Refining a nanobody against a Streptomyces Fic family toxin

The target is the toxin component of a Fic family toxin-antitoxin system from an unclassified Streptomyces, and the sequence used here may be just one domain of the protein. The site is a largely nonpolar surface formed by helices and neighboring loops, with some charged side chains among them.

Target sequence: MEPHIDVPWILEVAQAAGANDPAPDDYGVPVSAVARHRTELFEQPVYSGPYAKAAALVHTLGRCRWLERSNLAVAAATGVMYLEATGIAVKPTRDDAVALRDLLLDPTCTAAKIATLLRSWPTAS

The binder is a nanobody of 115 residues, which meets the site with its three variable loops, CDR1, CDR2 and CDR3.

Starting nanobody: QVQLVESGGALVQPGGSLRLSCAASGFTISNGFSRWYRQAPGKEREWVAGMYSAFGSTSYEDSVKGRFTISRDDARNTVYLQMNSLKPEDTAVYYCNVLTLRSYWGQGTQVTVSS

Folding the sequences together gives this model.
Amino acid sequence: MEPHIDVPWILEVAQAAGANDPAPDDYGVPVSAVARHRTELFEQPVYSGPYAKAAALVHTLGRCRWLERSNLAVAAATGVMYLEATGIAVKPTRDDAVALRDLLLDPTCTAAKIATLLRSWPTAS
Amino acid sequence: QVQLVESGGALVQPGGSLRLSCAASGFTISNGFSRWYRQAPGKEREWVAGMYSAFGSTSYEDSVKGRFTISRDDARNTVYLQMNSLKPEDTAVYYCNVLTLRSYWGQGTQVTVSS
């Protein structure tokens, strides 16, 4: 099932996951993240399936600074919460979380690499 | 039916301890953000503590750091707030909040710290 997410929800995630309620300074980024994850080309999803869609959200929110602080934490939280809403309850270890942070800081980071990493995370069943 | 139910609020003397509980039914708290807020009489509701268990992070408002501890029991689908070294200024209604795709609130539980 594909959940409906929007900018207000991403702002609530930022408030919850961000240290000391970080202020947004570029609302275009969450707008773009929402649009990107559901985008189609030739009437086909560019990001097919929950992991690819989560990765598109994480990539946009984590690579395009839009909060005064906590951009990486908010990106990660958004991706995990998106996956949970699709029925995928990921249970990343501390090492898994560090790997995502390191990938987001890597100049070669892509949405596809993030999706691969998210697929590797343990899940509760 | 989705709900959060807080419990454990009581009247205690300064320096005392309380543990608040927040039991969730109708949804799973494990990948959401669990937060505690409080509202003292005549004041706006303020954030107290938060945790996101997927990454093991916790955070606290400055005035409660070292005294309050947020925790979670996934088997019981319950969030806790352990409050130690209570002060009269901690007197408030304490609210549990869990953010998933939706924001869920409990009804609140009264904590009164008075001699």

Residues are numbered sequentially along each chain, not by an antibody numbering scheme. Every structure and binding outcome here is computed rather than measured. Each step makes one swap in the current lead, meaning the best design so far, and compares the result with it.

Step 1. Leu101 to Thr alters a CDR3 residue that rests against the target's Trp9 and Ala85. Set beside the current lead, the variant is predicted to bind less well. Threonine still reaches Ala85 but not Trp9, and the binder's Phe55 also loses touch with the target's Trp121. A shorter, more polar side chain probably cannot cover the tryptophan ring as leucine does. Leu101 stays.

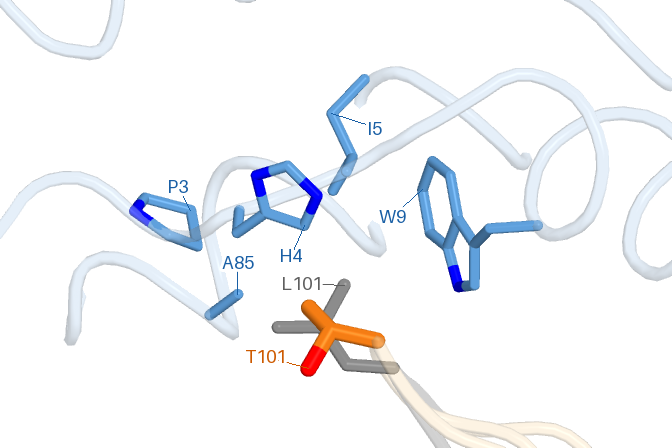
Leu101 to Thr near the target's Pro3, Trp9 and Ala85, with the old side chain gray, the new one orange and target residues blue. In every panel, a dashed line is a polar contact in that particular model; some don't hold up in repeat predictions, and the text doesn't count them.

Step 2. Leu99 to Ile, also in CDR3, changes a side chain lying against the target's Glu12, Val13 and Met81. This swap is thought to leave the binder far less able to bind. No reliable bound arrangement emerges, so there are no new contacts to inspect. The two residues are equal in size and similarly hydrophobic, but isoleucine branches next to the backbone, which suggests that shape matters here. Leu99 is kept.

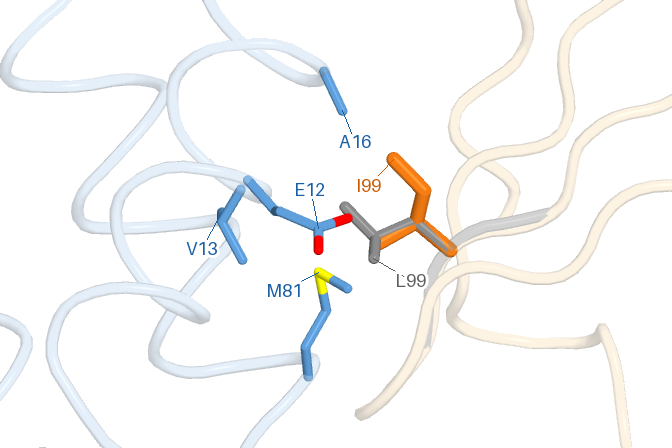
Leu99 to Ile, shown with the target's Glu12, Val13, Ala16 and Met81.

Step 3. Ser30 to Tyr replaces a CDR1 residue that hydrogen bonds to the target's Lys91. In the prediction, the swap appears inconsequential for binding. The tyrosine lies against Lys91 instead of bonding to it, while the binder's Tyr52 loses its hydrogen bond to the backbone of the target's Ala77. The new packing may roughly offset what is given up. The current lead is unchanged.

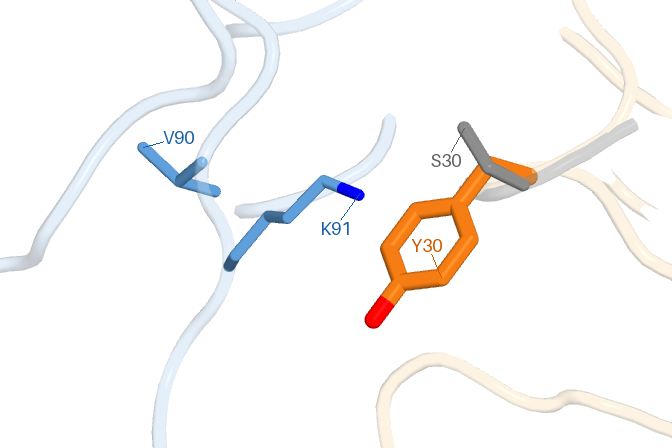
Ser30 to Tyr beside the target's Val90 and Lys91.

Step 4. Phe55 to Met changes a CDR2 ring that sits in a nonpolar pocket formed by the target's Ala76, Val80, Pro92, Ala97 and Trp121. Predicted binding after the swap is weaker. Methionine keeps only Ala76 and Ala97, and the binder's Ala54 comes away from Pro92. In this version of the binder, a slim, flexible chain may fill the pocket less well than a ring. Phe55 remains.

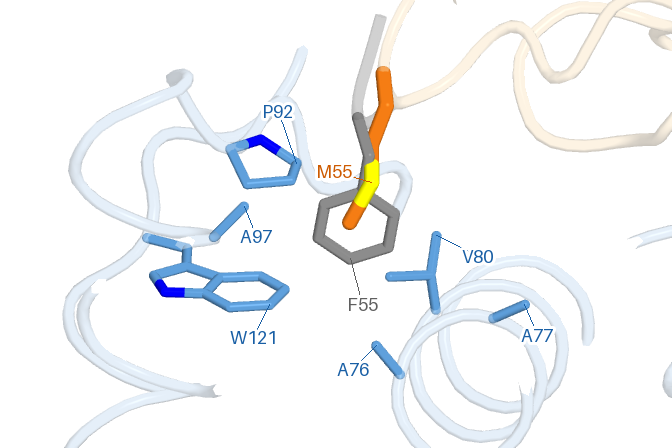
Phe55 to Met among the target's Ala76, Val80, Pro92, Ala97 and Trp121.

Step 5. Tyr52 to Phe removes the hydroxyl from a CDR2 residue that touches the target's Ala77, Val80 and Met81 and hydrogen bonds to the Ala77 backbone. With this swap included, the binder is expected to outbind the current lead by a wide margin. The ring keeps all its packing partners, the hydrogen bond goes, and the binder's Ala54 now reaches Val80. Burying a hydroxyl means stripping away its water, and in so nonpolar a spot the bond probably does not repay that cost. The Phe52 variant becomes the current lead.

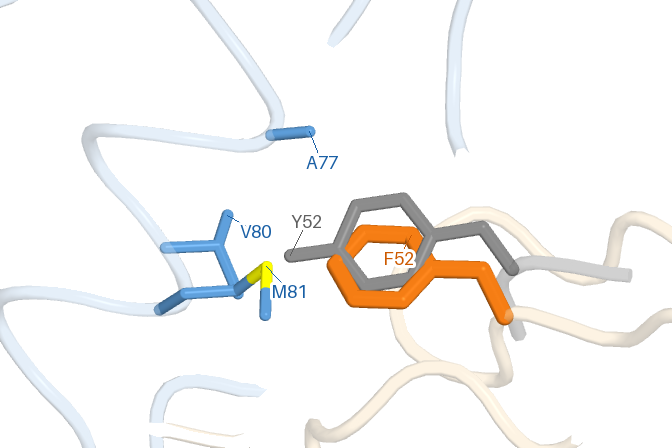
Tyr52 to Phe against the target's Ala77, Val80 and Met81.

Step 6. Ser30 to Gln revisits a CDR1 serine that, in the current lead, hydrogen bonds to the target's Glu84. The model suggests that the binder may well hold the target less tightly. Glutamine only brushes Glu84, Ala89, Lys91 and Ala124, and the binder's Arg35 loses contact with the target's Ala16. Size alone is an unlikely cause, since tyrosine was tolerated earlier. More plausibly, glutamine gives up the bond without finding firm packing in return. Ser30 stays.

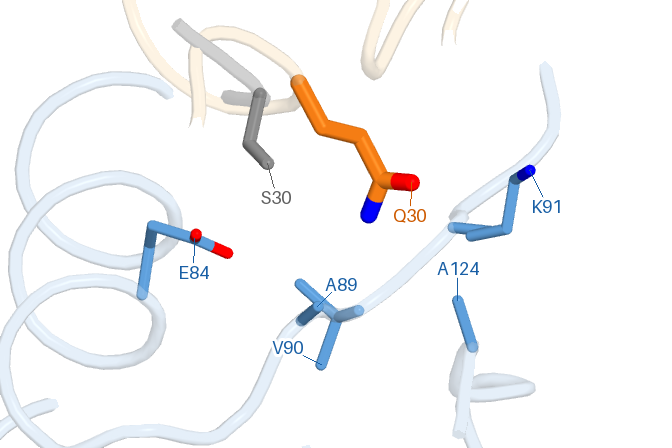
Ser30 to Gln near the target's Glu84, Ala89, Lys91 and Ala124.

Step 7. Arg35 to Phe changes a residue at the end of CDR1 that leans on the target's Ala16. Compared with the current lead, its computed binding is far worse. Phenylalanine still touches Ala16, but the binder's Ala54 and Leu99 lose the target's Pro92 and Val13, respectively. A rigid ring may disturb how the binder sits, or the positive charge may be useful near the target's Glu12, although no salt bridge is seen. Arg35 is retained.

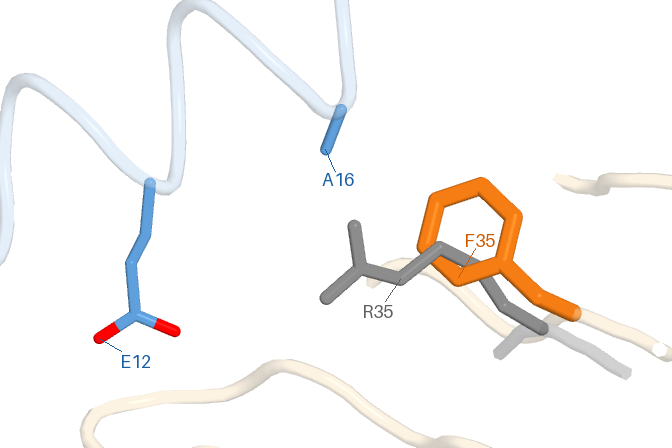
Arg35 to Phe beside the target's Glu12 and Ala16.

Step 8. Ser103 to Ala trims a CDR3 residue that only grazes the target's Glu12. The swap is predicted to leave the binder about as able to bind as before. Alanine makes no lasting contact with the target, so this position seems peripheral and its hydroxyl dispensable. With nothing gained, the current lead keeps Ser103.

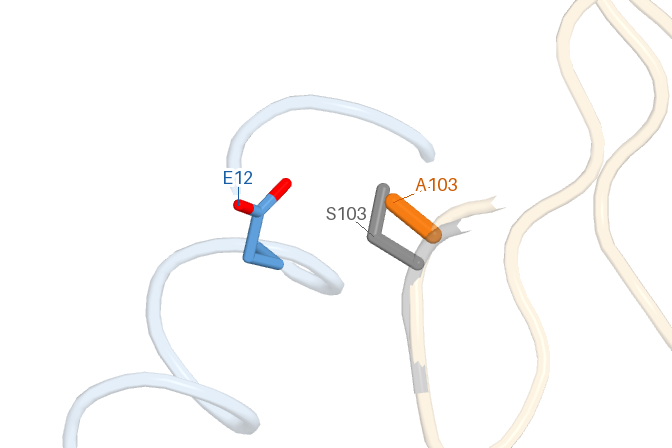
Ser103 to Ala near the target's Glu12.

Step 9. Leu99 to Lys puts a positive charge where the CDR3 leucine meets the target's Glu12, Val13 and Met81. In the calculation, this appears highly detrimental to binding, and the binder again finds no dependable position on the target. Lysine might in principle pair with Glu12, but it would also bring a charge close to nonpolar side chains. Taken with the isoleucine result, this suggests that the spot needs both the shape and the hydrophobicity of leucine. Leu99 stays.

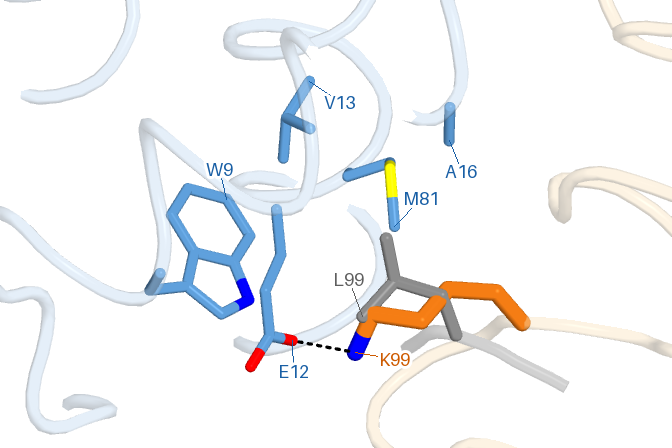
Leu99 to Lys, shown with the target's Trp9, Glu12, Val13 and Met81.

Step 10. Phe55 to Leu exchanges the ring in the target's pocket, between Ala76, Val80, Pro92, Ala97 and Trp121, for a branched aliphatic group. Modelled binding is about the same. Leucine settles against Ala76, Ala77 and Val80, and the binder's Ala54 loses both Val80 and Pro92. An aromatic ring is thus apparently not essential, and snug packing on the helix side of the pocket may be enough. Phe55 remains in the current lead.

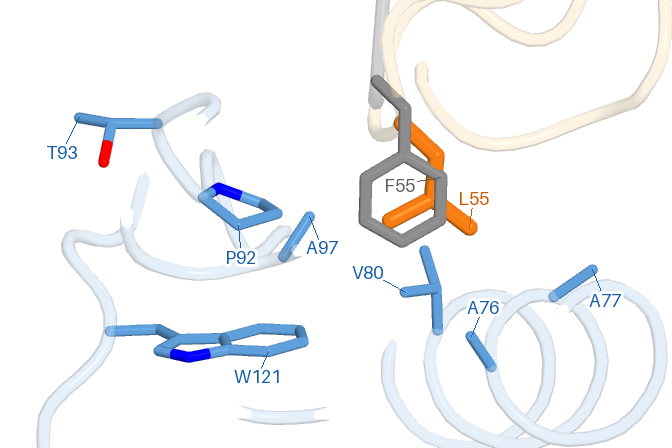
Phe55 to Leu among the target's Ala76, Ala77, Val80, Pro92 and Trp121.

Step 11. Phe55 to Tyr adds a hydroxyl to the same ring, whose contacts run from the target's Ala76 and Val80 to Pro92, Ala97 and Trp121. Carrying this swap, the binder is expected to underperform the current lead. Tyrosine holds only Pro92 and Ala97, and the binder's Leu101 loses a contact with the target's Pro3. The hydroxyl gains no hydrogen bond to the target and probably keeps the ring from seating fully in its nonpolar surroundings. The swap is dropped.

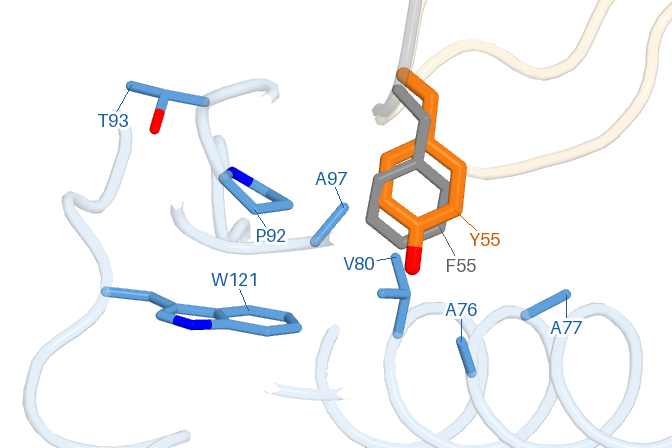
Phe55 to Tyr among the target's Ala76, Val80, Pro92, Ala97 and Trp121.

Step 12. Thr100 to Gln changes a CDR3 residue that hydrogen bonds through its backbone to the target's Trp9. With glutamine here, the prediction is that the binder may well bind more tightly. The backbone bond persists, no new contact appears, and the binder's Ala54 slips off the target's Val80, so the contacts do not explain the gain. Gln100 joins Phe52 in the current lead.

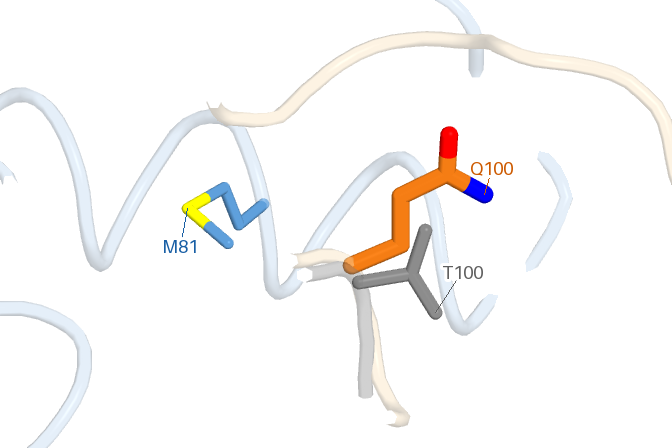
Thr100 to Gln near the target's Met81.

Step 13. Asn31 to Thr replaces a CDR1 residue that lies against the target's Val80 and Glu84 and hydrogen bonds to both Glu84 and the Val90 backbone. Judged against the current lead, the variant has better predicted binding. Threonine keeps only the packing against Glu84, and the binder's Ser30 lets go of that glutamate. In exchange, the binder's Gly32 backbone and Ser53 form hydrogen bonds to Glu84, and Ala54 regains Val80. The compact, branched side chain probably lets CDR1 and CDR2 close around the carboxylate more favorably. Thr31 is carried forward with Phe52 and Gln100.

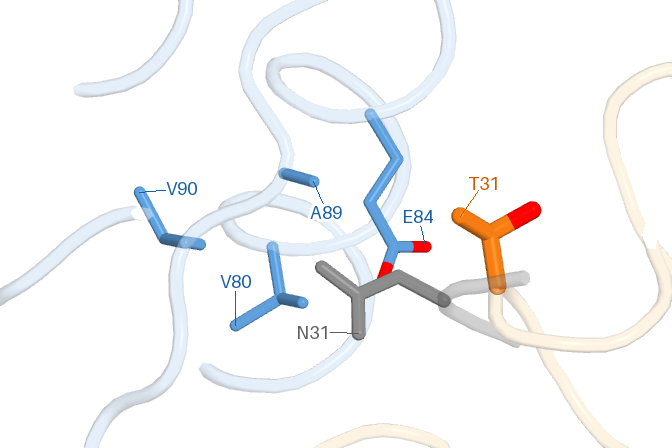
Asn31 to Thr beside the target's Val80, Glu84 and Val90.

Step 14. Thr31 to Ser removes a methyl group from the residue now resting on the target's Glu84. This is predicted to leave the binder much less able to bind. Serine hydrogen bonds to Glu84 through both side chain and backbone, the binder's Ser30 returns to Glu84, and Leu99 picks up the target's Val13. However, the bonds from Gly32 and Ser53 vanish, as does the contact of Ala54 with Val80. Asparagine and serine both bond directly to Glu84, yet both fare worse than threonine, which suggests that position 31 serves best by positioning its neighbors. Thr31 stays.

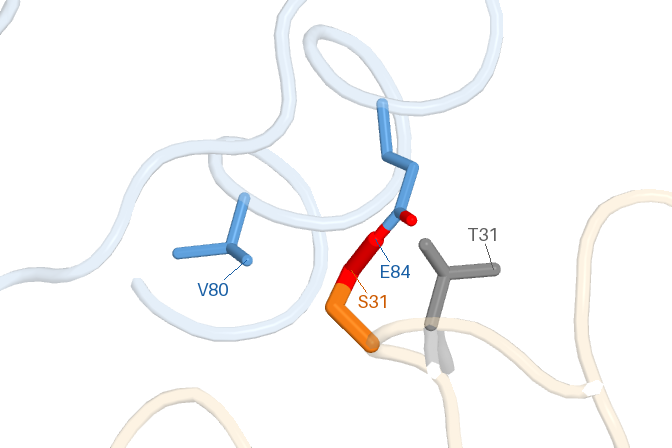
Thr31 to Ser beside the target's Val80 and Glu84.

Step 15. Ala54 to Gly removes the CDR2 methyl group that touches the target's Val80 and Pro92. The swap appears to have little consequence for computed binding. Glycine is left with only a glancing contact to Pro92. The methyl probably contributes little, which fits the way its contacts come and go in other steps without consistently following the outcome. Ala54 is kept.

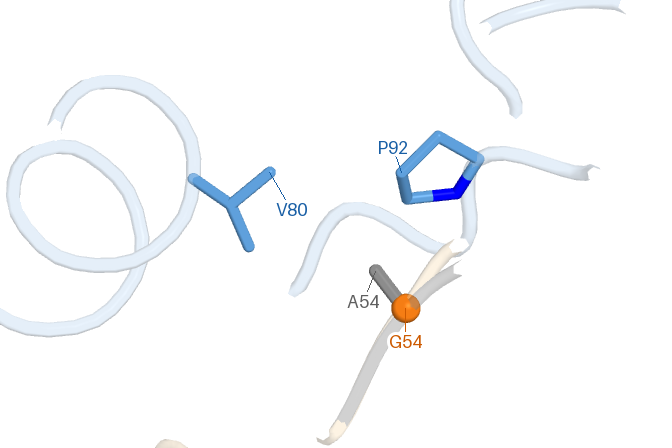
Ala54 to Gly near the target's Val80 and Pro92.

Step 16. Phe55 to Met is tried again, now in a lead where the phenylalanine touches the target's Ala76, Val80, Pro92, Thr93, Ala97 and Trp121 and shares a backbone-to-backbone hydrogen bond with Pro92. Predicted binding this time is about the same. Methionine keeps just Pro92 and Ala97. Elsewhere in the binder, Ser53 loses its bond to Glu84, Ala54 loses Val80 and Pro92, and Leu99 gains Val13. The contacts do not explain why a swap that hurt in step 4 is now neutral, though the changes accepted since may make the binder less reliant on this pocket. Phe55 stays.

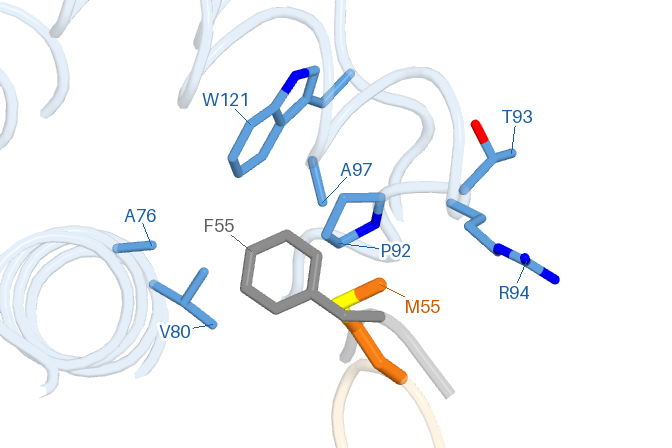
Phe55 to Met among the target's Val80, Pro92, Thr93, Ala97 and Trp121.

The best design overall is the lead from step 13, which combines Asn31 to Thr, Tyr52 to Phe and Thr100 to Gln. It is predicted to bind far better than the starting nanobody, and its interface is modelled with confidence.

Final nanobody: QVQLVESGGALVQPGGSLRLSCAASGFTISTGFSRWYRQAPGKEREWVAGMFSAFGSTSYEDSVKGRFTISRDDARNTVYLQMNSLKPEDTAVYYCNVLQLRSYWGQGTQVTVSS

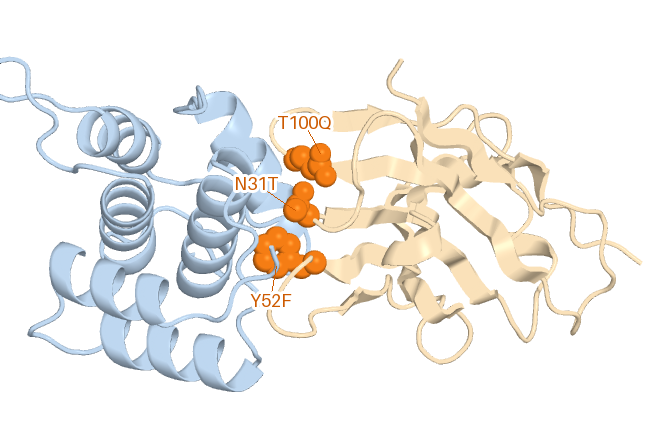
The whole final complex, with the target pale blue, the binder pale orange and the side chains that differ from the start as orange spheres.

The predictions favor a binder that covers this target's nonpolar surface with nonpolar side chains. The binder's Phe52 lies on the target's Ala77, Val80 and Met81, next to Phe33, which spans Ala16, Ala17, Ala77 and Met81 but was never varied. Position 55 occupies the pocket by the target's Pro92, Ala97 and Trp121, where phenylalanine is never bettered, leucine is comparable, and methionine depends on the rest of the binder. Tyrosine is best avoided at both 52 and 55.

In CDR3, the predictions favor leucine at 99, near the target's Glu12, and at 101, against Pro3, Trp9 and Ala85. Between them, glutamine is preferred to threonine at 100, whose backbone bonds to Trp9. Isoleucine or lysine at 99 and phenylalanine in place of Arg35 carry large predicted penalties, and threonine at 101 is also unfavorable.

At the polar edge, the favored arrangement has Thr31 against the target's Glu84, with the binder's Gly32 backbone and Ser53 supplying the hydrogen bonds. Serine at 31 and glutamine at 30 are to be avoided, while the small side chains at 54 and 103 can be trimmed at little predicted cost. Throughout, the predictions reward the fit and placement of a side chain more than added hydrogen bonds.